# Substitutions in a nanobody against a phage VRR-NUC domain protein

The site on this target, a VRR-NUC domain containing protein from an uncultured Caudovirales phage, is mostly helical and chemically mixed. Leucine, isoleucine and alanine lie among glutamines and charged side chains, so a binder has to cover greasy surface without stranding the polar groups beside it.

Target: MIPISEAAFLQQVKALAYIHGWAFHHASPTQTAKGRWLTSGAPGFPDLVMAHPERGVIMAELKTTKGKTTAAQDGWMRALAPHVECYLWRPEDLTDIERRLSQC

Starting nanobody: QVQLQESGGGLVQAGGSLRLSCAASGRTSSIYGTAWFRQTPGKEREFVAAISRSGDNILYADSVKGRLTISRGNAKNTVSLQMNVLKPDDTAVYYCAAHATISGRADWYWGQGTQVTVSS

This is the structural model for those sequences.
Amino acid sequence: MIPISEAAFLQQVKALAYIHGWAFHHASPTQTAKGRWLTSGAPGFPDLVMAHPERGVIMAELKTTKGKTTAAQDGWMRALAPHVECYLWRPEDLTDIERRLSQC
Amino acid sequence: QVQLQESGGGLVQAGGSLRLSCAASGRTSSIYGTAWFRQTPGKEREFVAAISRSGDNILYADSVKGRLTISRGNAKNTVSLQMNVLKPDDTAVYYCAAHATISGRADWYWGQGTQVTVSS
């Protein structure tokens, strides 16, 4: 399988979410007036939030096949997982992603 | 097992219009939805628009809202992309993609692409 970038994977997940009727939010870094890149909110908070009126709420972090999480991301995932449906998704998970997004 | 064929690309002046078409064949009953992506040299494919099988769910990229319209075509298993007020930045290869589950695996199935060139 040819690896894809995180950005390309994000666009595929976004299209899939909308095909199945999910609202989709993705947080991106922004540049400050001094040129630094900052993400609003706490470091490591999951980048994706998706919601469907009948199928639930999902938080997710996307990575490439070989991409690594940060300690902050791992900490958030551990804290969220008992209470909120939360995933770390990679391109090889597309079948599982489709199954979850199509479920009621 | 799903084959897609794009048509309708070409050269057009800025401000002009084109209509792209995507015809699906093979296991078309397995398709959940169809999307258009585009790619310029040196960049990865960029999402443009998507439509669900039923037509009830439609999404556009912010860069194309108000200018492009995705719809089901008149012919069976056809999706169209009407492109209006084209800009030089819209120059790209446009790929049709279907999301389908075949043999228990869900994936995107891609056409070969059609070139759209918008001259200033």
């Amino acid at each position: 399988m040819i690896p894809i970038s995180e950005a390309a994977f994000l666009q595929q997940v976004k299209a899939l979410a909308y095909i199945h009727g999910w609202a989709f939010h993705h947080a991106s870094p922004t540049q400050t007036a001094k040129g630094r890149w900052l993400t609003s909110g706490a470091p490591g908070f999951p980048d994706l939030v998706m919601a469907h009126p009948e199928r639930g709420v999902i938080m997710a972090e996307l990575k490439t096949t070989k991409g690594k999480t940060t300690a902050a991301q791992d900490g958030w995932m551990r804290a969220l997982a008992p209470h909120v449906e939360c995933y770390l998704w990679r391109p090889e998970d597309l079948t599982d992603i489709e199954r979850r997004l199509s479920q009621c | 097992q799903v084959q897609l064929q794009e048509s309708g690309g070409g050269l057009v002046q800025a401000g002009g219009s084109l209509r792209l078409s995507c015809a699906a064949s093979g296991r078309t009953s397995s398709i959940y939805g169809t999307a258009w992506f585009r790619q310029t040299p040196g960049k990865e494919r960029e999402f443009v628009a998507a439509i669900s099988r039923s037509g009830d769910n439609i999404l556009y990229a912010d860069s194309v809202k108000g200018r492009l319209t995705i719809s089901r075509g008149n012919a069976k298993n056809t999706v169209s992309l009407q492109m209006n007020v084209l800009k030089p930045d819209d120059t790209a290869v446009y790929y049709c993609a279907a999301h389908a589950t075949i043999s228990g695996r869900a994936d995107w199935y891609w056409g070969q692409g059609t070139q759209v060139t918008v001259s200033s």

All structures here are computed, and every effect on binding is a judgment drawn from how a prediction rates the interface, with nothing measured. Numbering is sequential along each chain, not an antibody scheme. Substitutions are always in the nanobody, and each mutant is built on and compared with the running best.

At the start, the nanobody's framework and CDR2 lie along the target from Ser5 to Ile19, while CDR3 bridges that stretch and the helix carrying Thr95 and Glu98.

## Tyr32His + Gly33Tyr

This CDR1 pair is predicted to diminish binding sharply. Tyr32 originally rests against the target's His20 and Glu98, and Gly33 grazes its Ile19. The mutant has no reliable pose. A tyrosine may not fit where glycine sat, though the two changes cannot be separated.

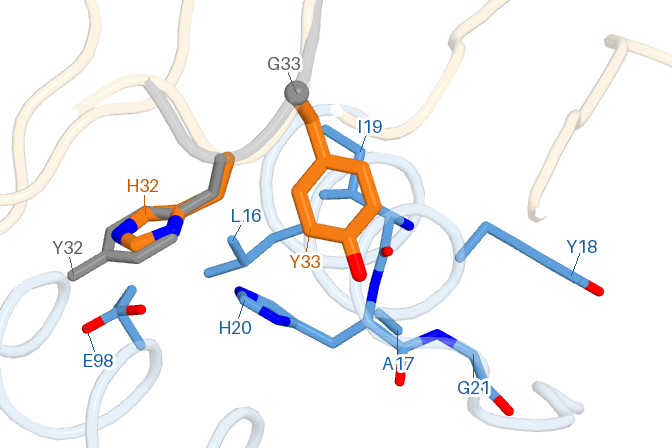
Gly33Tyr and Tyr32His laid onto the earlier pose near Ile19, His20 and Glu98, with old side chains gray, new ones orange and target residues blue. Only one of the repeated predictions is pictured each time, with dashes for its possible hydrogen bonds; only those that persist from model to model count as bonds in the text.

## Asn57Thr + Arg105Gln + Trp108Phe

Predicted binding falls steeply with these three. In CDR2, Asn57 had hydrogen-bonded to the backbone of the target's Ile19. In CDR3, Arg105 brushed target Thr95, and Trp108 covered target Gln12, Ala15, Leu16 and Ile19. No convincing placement remains, perhaps because a shorter threonine and a smaller ring weaken two anchors at once.

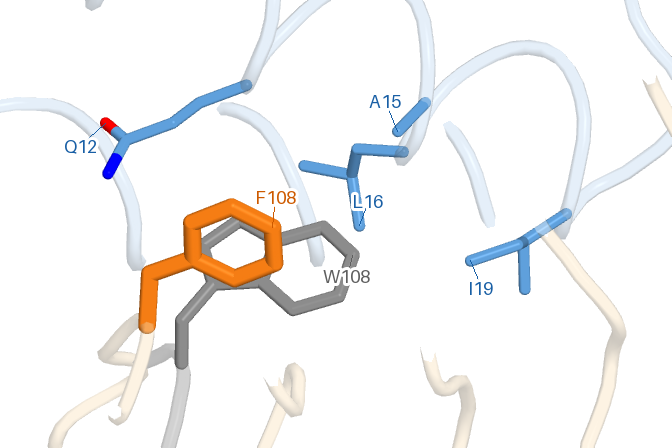
Trp108Phe beside the target's Gln12, Ala15, Leu16 and Ile19.

## Trp108Phe

Alone, Trp108Phe is predicted to diminish binding, though less severely. The pose is again uncertain. Phenylalanine offers less surface than tryptophan, and the starting design seems to need the larger ring over the target's Ala15, Leu16 and Ile19.

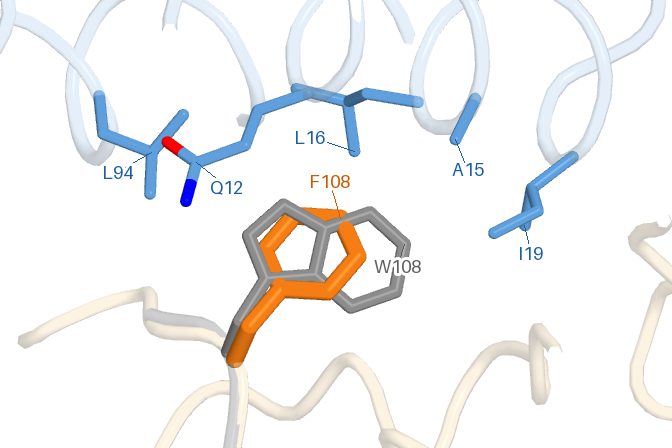
Trp108Phe with target residues Gln12, Ala15, Leu16, Ile19 and Leu94.

## Gly33Ser + Gly104Tyr + Ala106Tyr

The prediction for this mutant is much diminished binding. In CDR3, Gly104 and Ala106 had made backbone hydrogen bonds to the target's Arg99 and Thr95, respectively. The complex now has no dependable pose. Two tyrosines could crowd such a close approach, but the serine in CDR1 may also contribute.

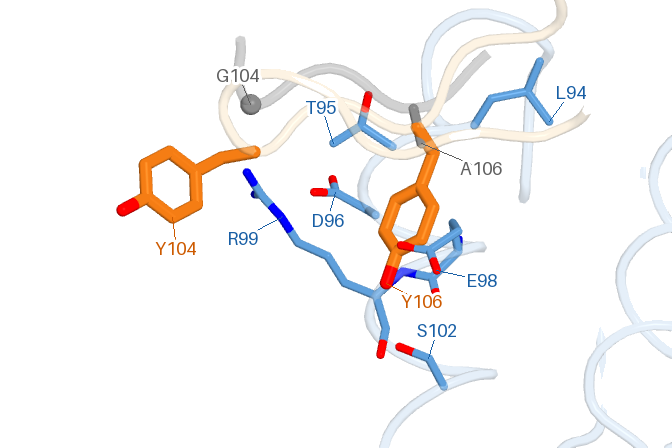
Ala106Tyr and Gly104Tyr overlaid on the earlier pose, near target Thr95, Glu98 and Arg99.

## His99Leu

His99Leu, in CDR3, is predicted to boost binding. The histidine lay against the target's Leu16 and Glu98, whereas leucine keeps Leu16 and trades Glu98 for Ile19. An aliphatic side chain plausibly suits this greasy pair better than a polar ring does. The mutant becomes the running best.

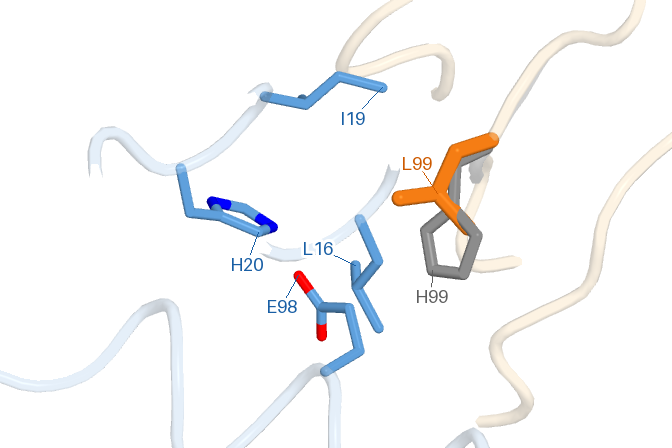
His99Leu among the target's Leu16, Ile19, His20 and Glu98.

## Arg53Lys + Asp107Ser + Trp108Phe

Together these leave predicted binding about level. Position 53 in CDR2 has no lasting contact with either side chain, and position 107 in CDR3 only skims target Leu94. Phe108 meets the target's Gln12 and Leu94, giving up Ala15, Leu16 and Ile19, while the nanobody's Tyr32 and Asn57 gain packing on Leu16 and Ile19, which may compensate. The substitutions are not kept.

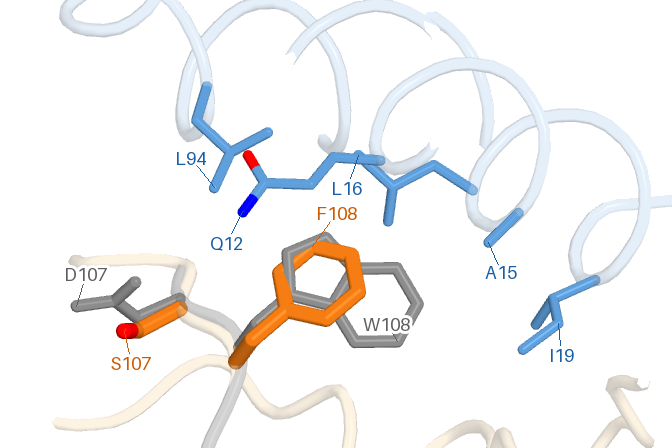
Trp108Phe and Asp107Ser near target Gln12, Leu16, Ile19 and Leu94.

## Ser52Leu + Arg105Tyr

This pair is expected to diminish binding greatly. Ser52 in CDR2 had sat against the target's Ile19, with Arg105 at the edge of its Thr95, and the mutant cannot be placed with confidence. Leucine matches isoleucine chemically but may need more room than there is. The tyrosine could also be responsible.

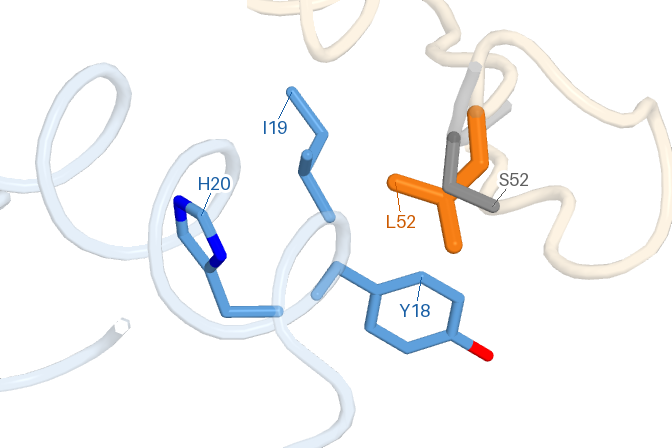
Ser52Leu next to the target's Tyr18, Ile19 and His20.

## Tyr32Lys + Thr34Leu

A boost in binding is predicted for this CDR1 pair. In the running best, Tyr32 packs against the target's His20 and Glu98 and hydrogen-bonds to the latter. Lys32 only brushes these and Ile19, and Leu34 touches Ile19 as lightly as threonine did. These thinner contacts do not explain the gain. Both substitutions are carried forward.

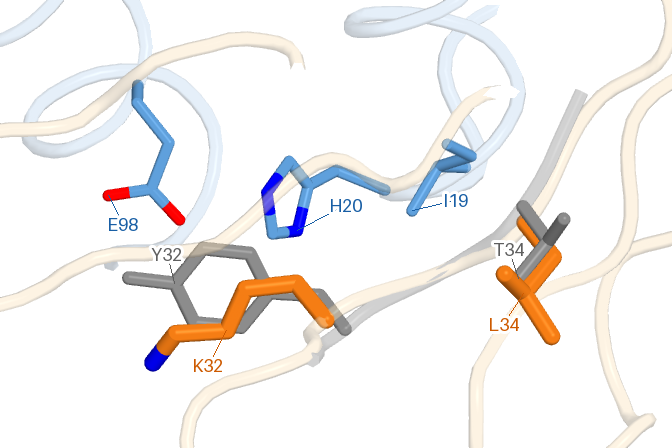
Tyr32Lys and Thr34Leu facing target Ile19, His20 and Glu98.

## Lys32Thr + Gly33Glu

Here the calculation points to heavily diminished binding. Both positions had light contact with the target's Ile19, and now no trustworthy pose emerges. Glutamate would bring bulk and charge next to a hydrophobic residue, a plausible cause, though it is not tested alone.

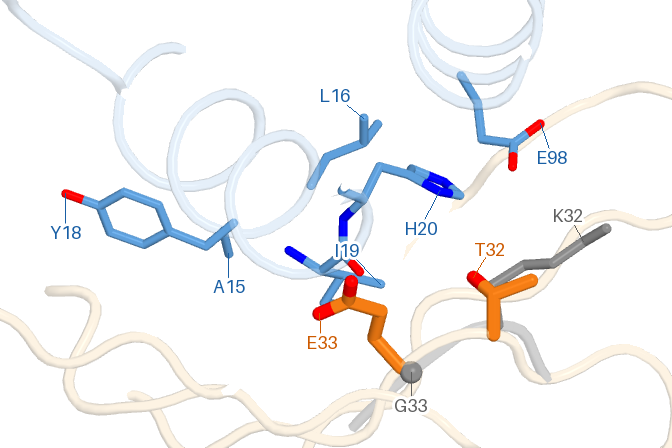
Gly33Glu and Lys32Thr superposed on the earlier pose, by target Leu16, Ile19, His20 and Glu98.

## Ser103Gly + Asp107Ser

Predicted binding hardly moves with these CDR3 substitutions. Position 103 makes no persistent contact before or after, and position 107 still grazes the target's Leu94. Both seem peripheral, and the running best stands.

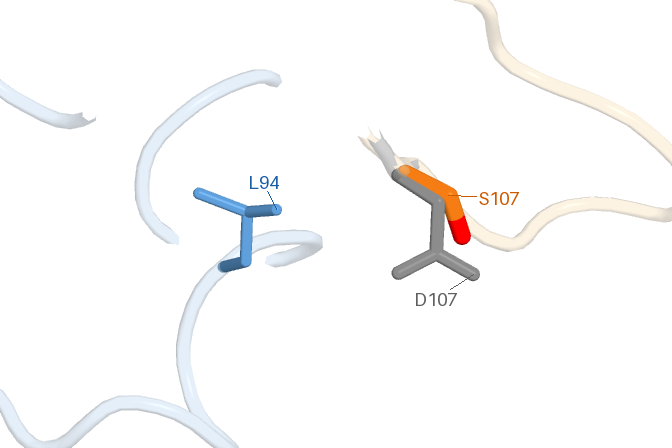
Asp107Ser beside the target's Leu94.

## Leu34Gln + Arg105Thr + Ala106Pro

This trio is predicted to diminish binding markedly. Gln34 and Thr105 retain faint contacts with target Ile19 and Thr95, respectively. Pro106 still packs against the target's Thr95 and Glu98, but alanine's backbone hydrogen bond to Thr95 is gone. Proline has no amide hydrogen to donate, which makes it the likeliest culprit of the three.

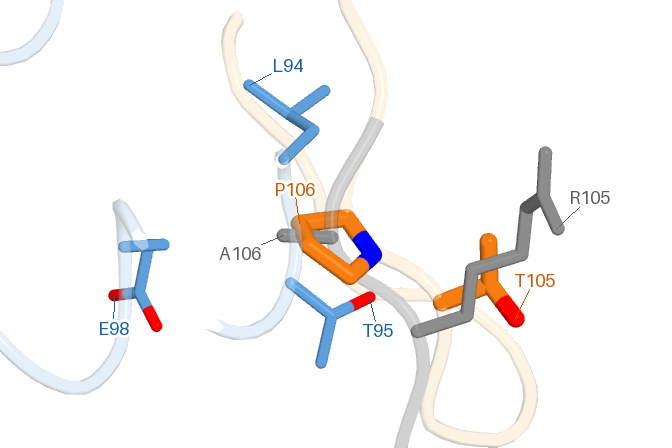
Ala106Pro and Arg105Thr against target Leu94, Thr95 and Glu98.

## Asp107Ser

By itself, Asp107Ser has no appreciable effect on predicted binding. Serine skims the target's Leu94 just as aspartate does, so the charge appears dispensable. Asp107 stays.

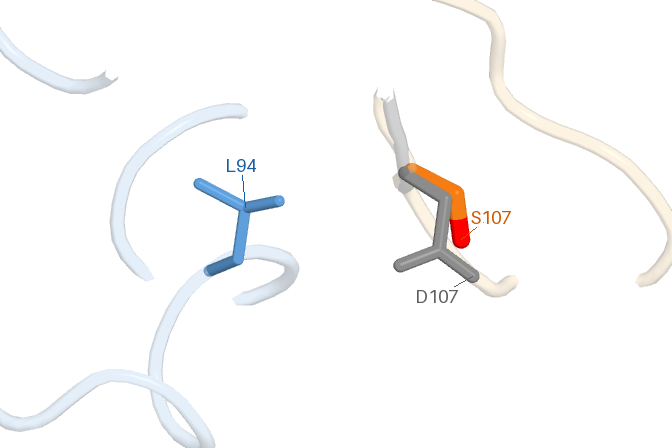
Asp107Ser with target Leu94 alongside.

## Trp108Phe on the Lys32, Leu34 and Leu99 background

On this background, Trp108Phe is predicted to leave binding essentially unchanged. Phenylalanine holds the target's Gln12, Ala15 and Leu16 but loses Ile19, and the nanobody's Trp110 comes off Gln12. The same substitution hurt the starting design, so perhaps Leu99, which now covers Ile19, makes the larger ring unnecessary. The running best is retained.

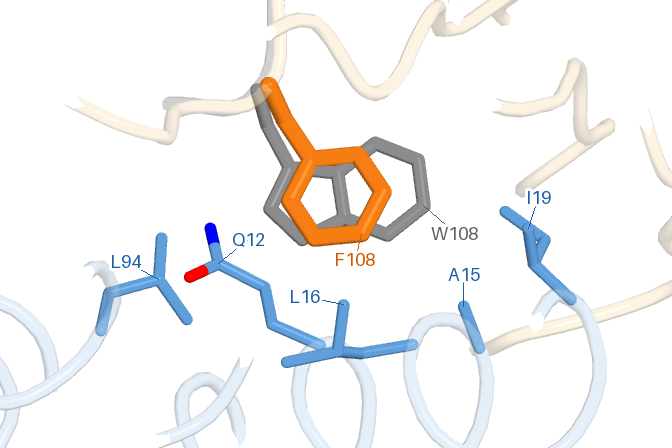
Trp108Phe over target Gln12, Ala15, Leu16, Ile19 and Leu94.

## Lys32Ala + Leu59Asp + Trp108Phe

This combination is predicted to boost binding. Ala32 keeps lysine's light contacts with the target's Ile19, His20 and Glu98. Asp59, next to CDR2's Asn57 on the same strand, lies against target Tyr18 as leucine did. Phe108 again gives up Ile19, and framework Phe47 gains packing on target Gln11. Since Trp108Phe alone was neutral, the gain probably involves position 32 or 59, though the contacts do not say which. All three enter the running best.

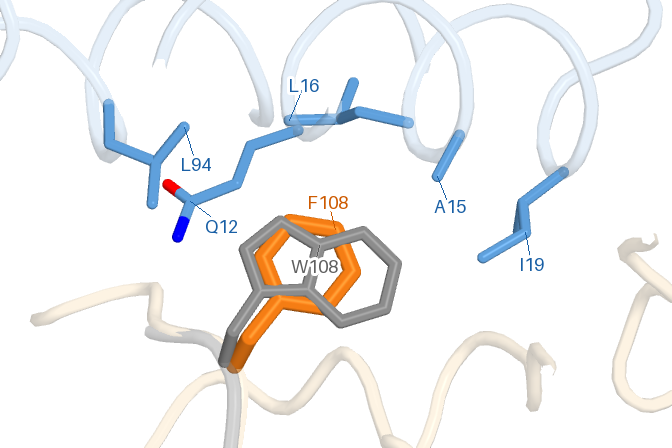
Trp108Phe, shown with the target's Gln12, Ala15, Leu16, Ile19 and Leu94.

## Asp59Arg

Reversing this charge makes little difference to predicted binding. Arginine also rests on the target's Tyr18, although Phe47 in the nanobody loses its packing on Gln11. The contact evidently does not depend on the sign of the charge, and Asp59 remains.

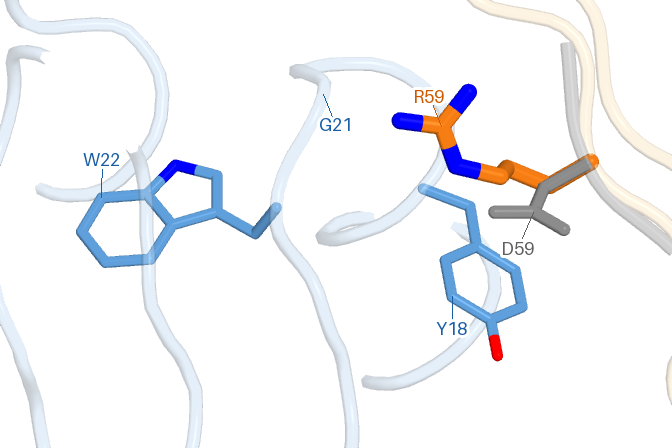
Asp59Arg near the target's Tyr18, Gly21 and Trp22.

## Gly33Asp + Asp107Tyr

Binding is predicted to diminish drastically with this pair. Gly33 and Asp107 had only glancing contacts with target Ile19 and Leu94, respectively, yet the mutant finds no settled pose. A carboxylate beside Ile19 could be costly, and tolerance of serine at 107 need not extend to tyrosine.

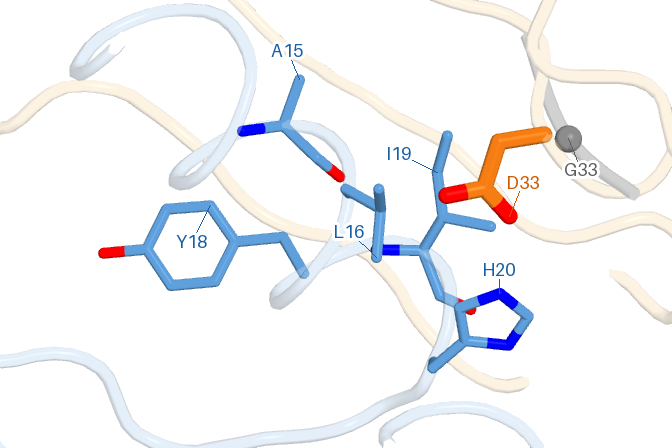
Gly33Asp placed on the earlier pose, near target Leu16, Tyr18, Ile19 and His20.

## Gly33Ser + Ala50Val + Thr101Gly

These substitutions bring a large predicted loss of binding. Gly33 and CDR2's Ala50 had both brushed the target's Ile19, with Ala50 also near Ala15 and Tyr18, while CDR3's Thr101 grazed Glu98. The pose becomes unreliable. Added bulk at 33 or 50 may hold the helix away, or glycine may loosen CDR3.

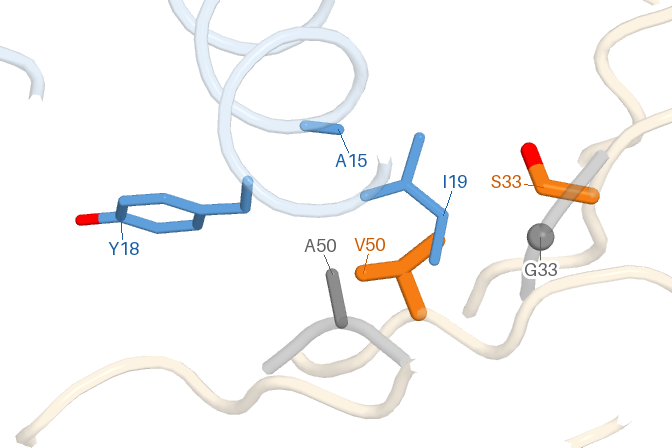
Ala50Val and Gly33Ser beside target Ala15, Tyr18 and Ile19.

## The best design and what the target asks for

The best design overall carries Tyr32Ala + Thr34Leu + Leu59Asp + His99Leu + Trp108Phe. It has a confidently modelled interface and is predicted to bind far better than the start.

Final nanobody: QVQLQESGGGLVQAGGSLRLSCAASGRTSSIAGLAWFRQTPGKEREFVAAISRSGDNIDYADSVKGRLTISRGNAKNTVSLQMNVLKPDDTAVYYCAALATISGRADFYWGQGTQVTVSS

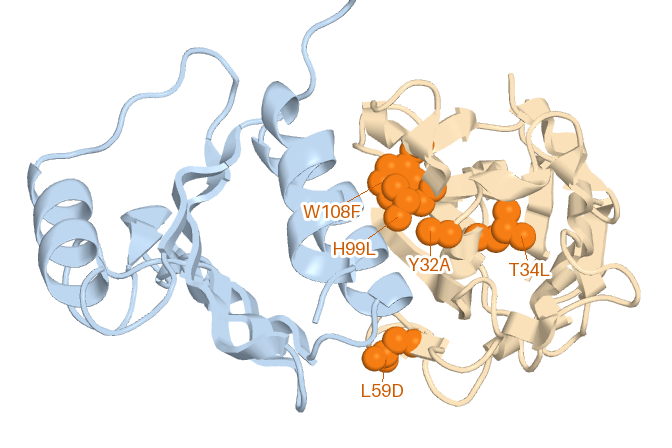
The whole final complex, with the target pale blue, the nanobody pale orange and side chains that differ from the start as orange spheres.

The predictions favor hydrophobic cover for the target's Ala15, Leu16 and Ile19. Leucine at nanobody position 99 is the one improvement traced to a single substitution. Position 108 carries an aromatic ring, with phenylalanine sufficing in the designs that have Leu99. Framework Phe37 and Phe47 extend the cover over the target's Gln11 to Tyr18.

Hydrogen bonds surround this patch: nanobody Glu44 to target Ser5, the Phe47 backbone to Gln11, Asn57 to the Ile19 backbone, and the Ala106 backbone to Thr95. There is more freedom at nanobody position 59, which takes either charge against Tyr18, at 107, which accepts serine, and at 32, which needs no ring.

The predictions argue against bulk where the nanobody approaches closely, at Gly33, Ala50, Ser52, Gly104 and Ala106, and against proline at 106. Every mutant replacing Gly33 fares far worse, as does every one replacing Arg105, and the one replacing Asn57. All these changes came in combination, so each is a caution and not an isolated effect.